Designing a nanobody against a LytTR family regulator

The surface this binder covers is a stretch of strands and connecting loops on a LytTR family transcriptional regulator from a Flavobacteriales bacterium. It mixes hydrophobic and aromatic side chains with charged ones. All structures and binding effects described here are computed, and none is measured.

Target sequence: MQPIFIHTGKHFQRLELSEVLWVEALKDYILLYTNDTRYIVNRTMKEIEKKLMPYNFCRVHRSFIVNMSHISAIHSTSLMLGDQKEIPIGKMYRELLLDRVKKL

Starting nanobody sequence: QVQLQESGGGLVQAGSSLRLACAATGSISSFRAMGWYRQAPGKQRGMVAIIIKDGGTFYADSVKGRFTISRDNAKNTVYLQMNSLKPEDTATYYCHAVRFDEGDPNGDLVDYWGQGTQVTVSS

Backbone model:
């Protein structure tokens, strides 16, 4: 998996895609969350979704893209990333998410 | 139904400090983010500083080290401390807040804007 580089004002910060947990839209700005911190990215949700889709990321809400490798549970209207982070699942996104998840 | 009211703007000399305040009707703990944007005449409105629900802060490069955003949930108020002001900081400053509509995570994000407060920095 190739790294990505995010401009932090003074330098480009290298990130492994496996460190990225979720992406959140805040109207004018988009935040990319890792275990340690978060970064502002200058991209649209559509652009980020397109770039991340091949790497096991899924848009689950108008405002959220998640790394599916970190999902610990999927509930009726939300999902858990690890133990503590609950992400809402938008009504129009739920079927797409469930289609991509391997179920027993 | 959320209203944001800015205060603290004014005319100051370069090198001075100002503190902007943005008071919200209702609890600011419900917002995913709050922040300050500014717009100078003939320019596009741009982000100055934001504070997100988990307390994280972000700043435009032009203000890093000089401006500090903070919040007081008990007072439902977000502050922008502006130090070492420069003439290029002259702008109308707008408070901005974002939350889920009706507090429903299945709904869209909605945002709210204040009416703006003028900051003028003379050389």

Residues are numbered sequentially along each chain, not by an antibody scheme. At the outset, the binder's CDR1 lies by target E24 and L26, its CDR2 by L31, Y33 and R38 to I40, and its CDR3 by K27 and H61 to F64. Each step swaps residues in the working design, the best binder so far, and is judged against it.

Step 1. Once D54I, F58R and F100G are introduced, the nanobody is predicted to be a much weaker binder. Beforehand, D54 in CDR2 forms a salt bridge with target R38, F58 rests on target L31, R38, Y39 and I40, and F100 in CDR3 meets target H61 and F64. The variant cannot be placed reliably. Losing an ion pair and two rings is plausibly costly, but the swaps cannot be judged separately.

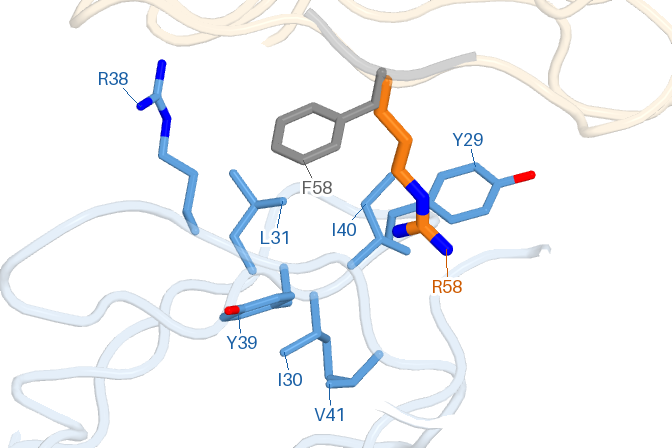
F58R near target L31, R38, Y39 and I40, with the variant laid onto the earlier pose; in close-ups the old side chain is gray, the new one orange and the target blue. Throughout, dashed lines are the polar contacts of just the one model drawn; some don't hold up in repeat predictions, and the text doesn't count them.

Step 2. With P105S, N106D and D108S in CDR3, predicted binding holds steady. Position 105 loses a hydrogen bond to target H61 and contact with P88, while 108 trades its salt bridge to target R62 for a hydrogen bond. In return, D106 hydrogen-bonds to the target backbone at R62, K91 and M92, and binder D104 pairs with R62. Gains and losses appear to cancel, and the swaps are not kept.

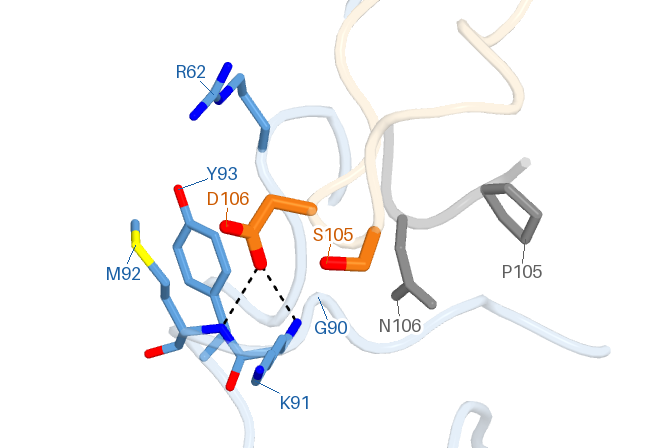
N106D and P105S near target R62 and G90 to Y93, with the old binder laid onto the new pose.

Step 3. The mutant D54W is classed as strongly affinity-reducing in the prediction. Tryptophan removes the negative charge that pairs with target R38 and adds considerable bulk. No dependable pose emerges, so either change could be responsible.

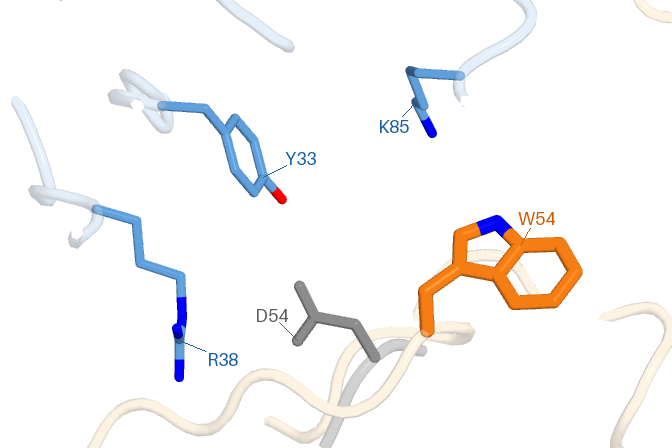
D54W beside target Y33, R38 and K85.

Step 4. Consider G56F in CDR2. Relative to the working design, predicted affinity is greatly raised. Glycine only grazes target R38, whereas the phenyl ring lies against both T37 and R38. Covering this surface probably outweighs the packing lost between binder Y37 and target Y29, and between binder D108 and target R62. G56F enters the working design.

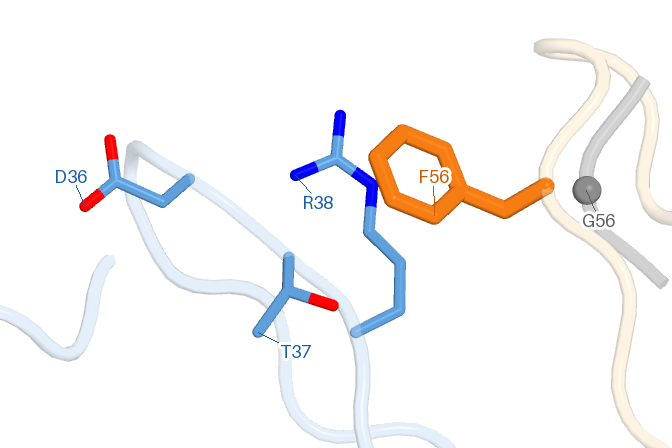
G56F beside target D36, T37 and R38.

Step 5. The F58V variant's predicted affinity decreases. Of the target residues under the CDR2 ring, L31, R38, Y39 and I40, valine reaches only I40. Binder F56 also loses target T37. New hydrogen bonds from binder N106 to the target backbone apparently do not make up for the smaller side chain, and F58 stays.

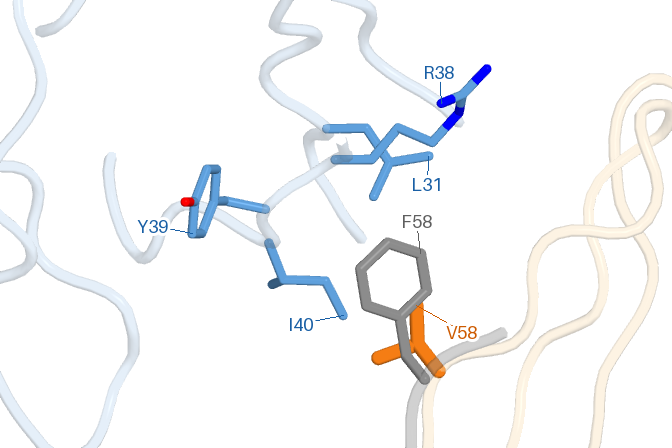
F58V beside target L31, R38, Y39 and I40.

Step 6. Once A33H, I52R and L109V are introduced, the design becomes a far weaker binder in the model. The original residues make nonpolar contacts with the target: A33 with Y29, I52 with L31 and Y33, and L109 with L26 and K27. An arginine near target R38 may be unwelcome, but with three swaps and no trustworthy pose, that remains a guess.

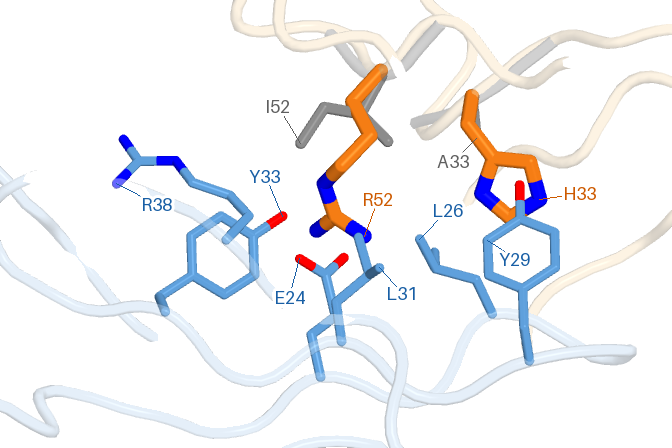
I52R and A33H near target L26, Y29, L31, Y33 and R38, with the variant laid onto the earlier pose.

Step 7. With R32N, I50Y and L109W, predicted binding weakens sharply. Asparagine cannot reproduce the salt bridge from R32 in CDR1 to target E24. Large rings also replace I50, which touches target Y29, and L109, which touches target L26 and K27. Lost charge and crowding are both possible causes, and the variant's placement is too uncertain to distinguish them.

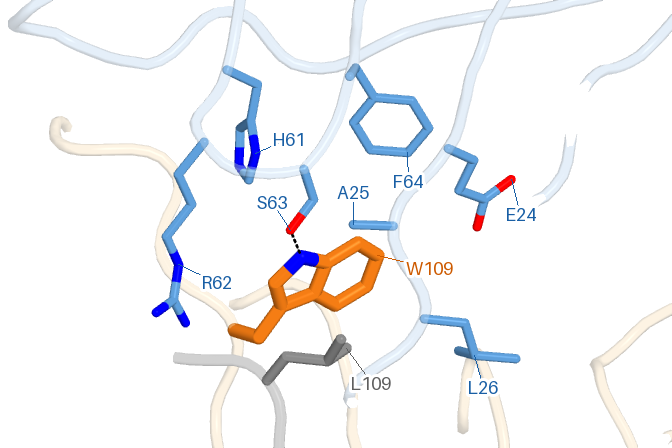
L109W near target E24 to L26 and H61 to F64.

Step 8. The prediction classes A33K, in CDR1, as affinity-neutral. Alanine touches target Y29, while lysine forms a salt bridge with target D28 and a hydrogen bond to the L26 backbone. Binder Y37 gains contacts, and binder I50 loses target Y29. The new polar bonds may only repay the cost of taking lysine out of water. The working design keeps A33.

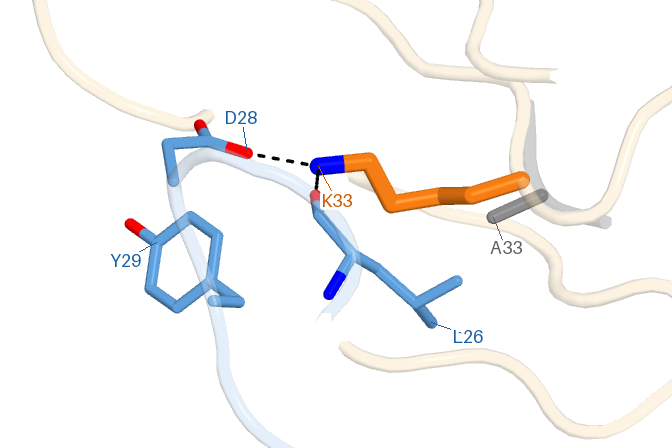
A33K beside target L26, D28 and Y29.

Step 9. Consider R32G. Against the working design, computed affinity is greatly lowered. Arginine pairs with target E24 and leans on L26, though it also sits near the positive K85. Glycine offers no side chain and may loosen CDR1, and the model finds no convincing pose. This single swap suggests that the arginine is worth having despite the like charge nearby.

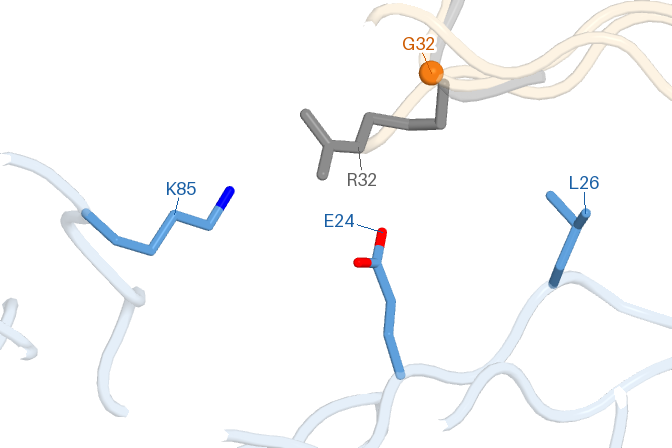
R32G beside target E24, L26 and K85.

Step 10. For the variant carrying R32L, F56N and V98I, predicted affinity decreases steeply. The swaps remove the charge facing target E24, take away the ring on target T37 and R38, and slightly enlarge the CDR3 residue against target L26 and K27. There is no reliable pose to inspect. Steps 4 and 9 make the first two swaps the likelier causes, without proving it.

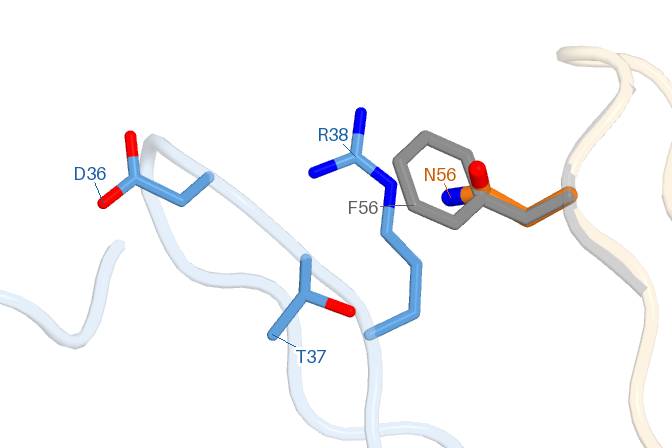
F56N near target D36, T37 and R38, with the variant laid onto the earlier pose.

Step 11. Once D54S is introduced, the design is expected to be a much weaker binder. The salt bridge to target R38 gives way to a glancing contact. Serine is small and polar, so crowding is an unlikely explanation. Read together with step 3, this points to the negative charge as what position 54 supplies.

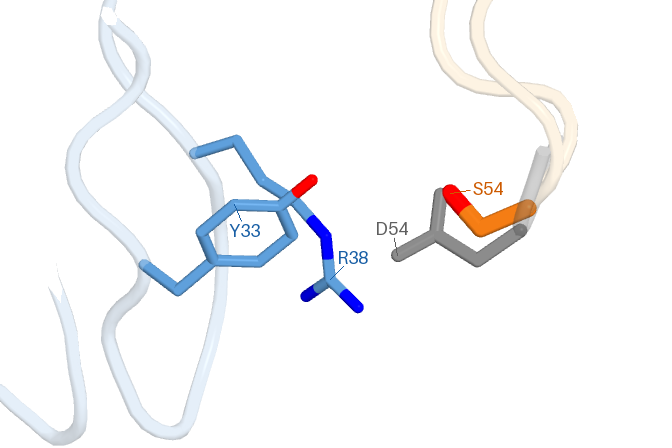
D54S beside target Y33 and R38.

Step 12. With F56W, modelled binding holds steady. Tryptophan keeps the contacts with target T37 and R38 and extends to D36. Either ring seems to cover the useful surface, and the extra reach brings no evident benefit. F56 remains.

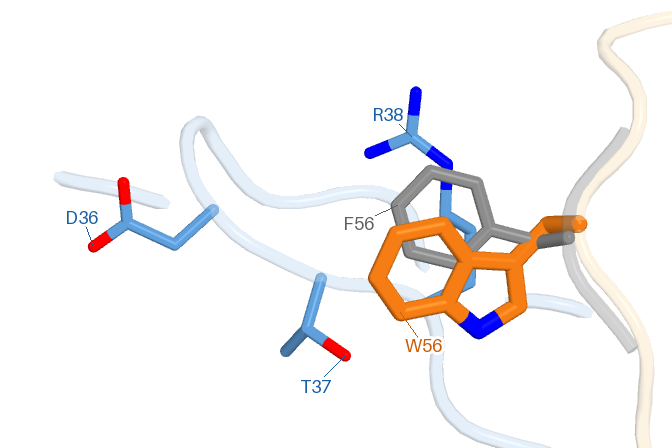
F56W beside target D36, T37 and R38.

Step 13. The triple mutant I50L, D54Y and V98K is predicted to be strongly affinity-reducing. It reshapes the side chain on target Y29, removes the acid facing target R38, and puts a positive charge by target L26 and K27. Its pose is unresolved. Given steps 3 and 11, losing D54 could be enough, so little can be learned about the other swaps.

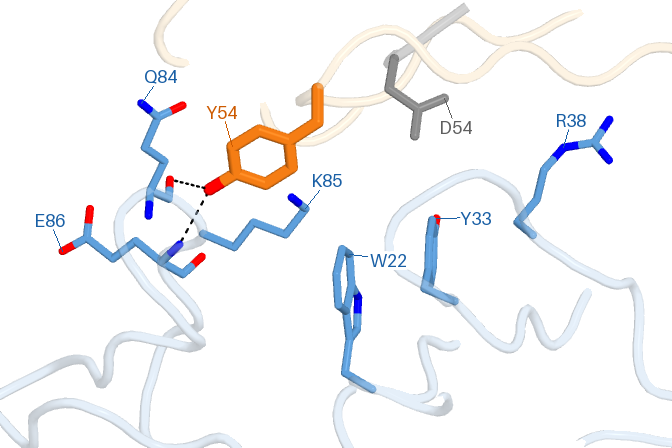
D54Y near target W22, Y33, R38 and K85.

Step 14. Consider F58L. Compared with the working design, predicted affinity is lowered. Like valine, leucine keeps target I40 but loses L31, R38 and Y39, although binder I52 now touches R38. Hydrophobicity alone appears insufficient here, and the broad, flat shape of phenylalanine probably matters. The swap is dropped.

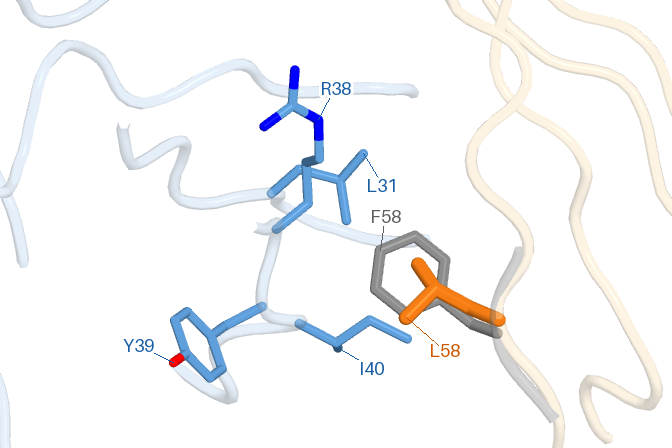
F58L beside target L31, R38, Y39 and I40.

Step 15. With V98I, N106D and V110I together in CDR3, the variant's predicted affinity increases. I98 keeps valine's contacts with target L26 and K27, and I110 brushes K27, where valine had no steady contact. N106 only skims the target, whereas D106 settles against G90 and K91 and hydrogen-bonds to the K91 backbone. Smaller contacts shift elsewhere in both directions. D106 is the most visible change, but it also appears in the neutral step 2, and no swap is isolated. All three join the working design.

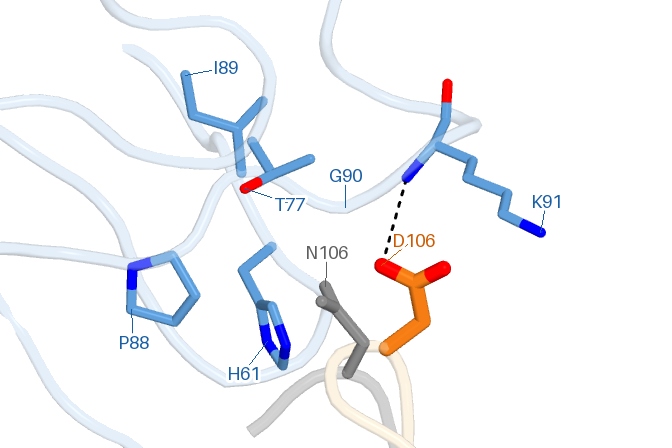
N106D near target H61, T77 and P88 to K91.

Step 16. Once F58M is introduced, the nanobody is computed to be a far weaker binder. Methionine retains target L31 and I40 but loses R38 and Y39. Binder F56 slips off target T37, binder A33 leaves target L26, and binder P105 loses its hydrogen bond to target H61. A flexible chain seems a poor substitute for the ring, and F58 stays.

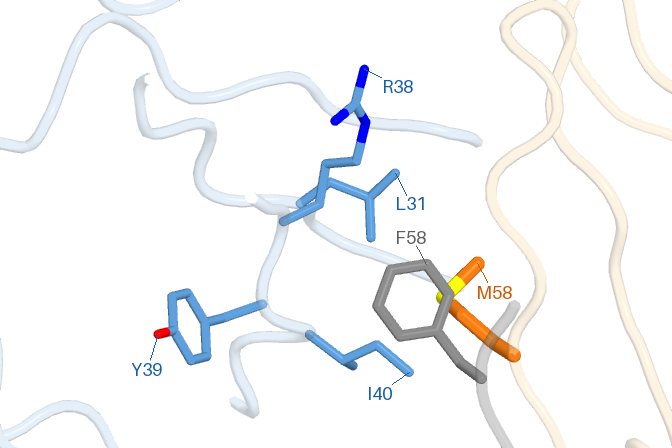
F58M beside target L31, R38, Y39 and I40.

Step 17. With I52L, D54T and L109V, predicted binding weakens greatly. In the working design, I52 lies on target L31 and Y33, D54 pairs with target R38, and L109 contacts target A25 to K27. The variant has no credible pose. The two hydrophobic swaps look mild, while threonine again removes the charge at 54, making it the leading suspect.

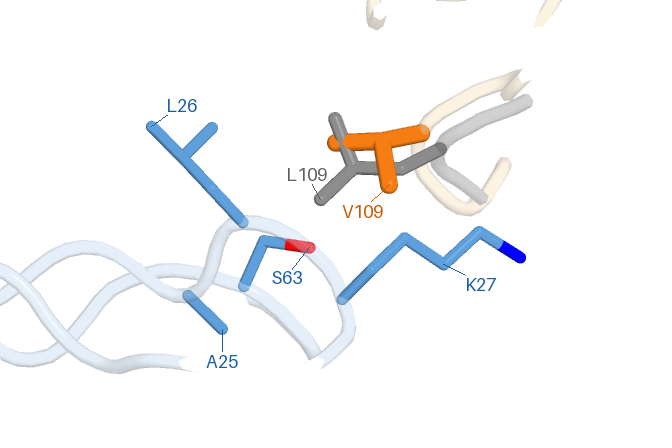
L109V near target A25, L26, K27 and S63.

Step 18. The mutant F58Y falls in the strongly affinity-reducing class, as modelled. Tyrosine adds only a hydroxyl, yet it keeps target I40 alone and loses L31, R38 and Y39. Binder A33, M47 and F56 also lose contacts, while binder R32 gains some. The hydroxyl may prevent the ring from seating, so being aromatic is apparently not enough. F58 is retained.

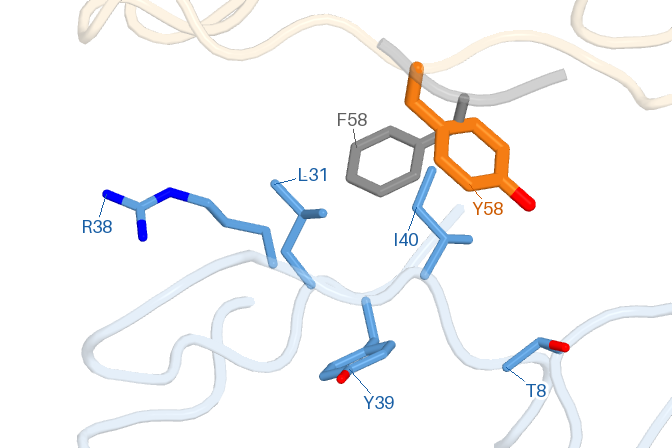
F58Y beside target T8, L31, R38, Y39 and I40.

The best design overall is the one from step 15, carrying G56F, V98I, N106D and V110I. It has a confidently modelled interface and is predicted to bind far better than the starting nanobody.

Final sequence: QVQLQESGGGLVQAGSSLRLACAATGSISSFRAMGWYRQAPGKQRGMVAIIIKDGFTFYADSVKGRFTISRDNAKNTVYLQMNSLKPEDTATYYCHAIRFDEGDPDGDLIDYWGQGTQVTVSS

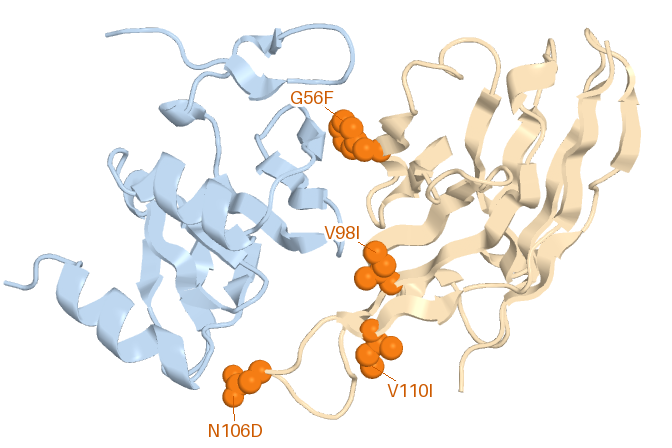
The final complex, with the target pale blue, the binder pale orange and the side chains that differ from the start as orange spheres.

The predictions favor a binder that surrounds target R38 with three CDR2 residues. Position 54 calls for a negative charge, supplied here by aspartate. Position 56 calls for an aromatic ring over target T37 and R38, with phenylalanine and tryptophan about equal. Position 58 is stricter: phenylalanine spans target L31 and R38 to I40, and no replacement tried matches it. In CDR1, the predictions favor keeping R32 opposite target E24.

In CDR3 they favor I98, D106 and I110 as a set, with the isoleucines by target K27 and the aspartate by K91. Hydrophobic binder residues I52, F100 and L109 also line the interface, though none is tested alone. The changes to avoid are removing the charge at 54, stripping away the arginine at 32, and giving 58 an aliphatic chain or a hydroxyl. Extra contacts, as with K33 or W56, do not by themselves improve predicted binding.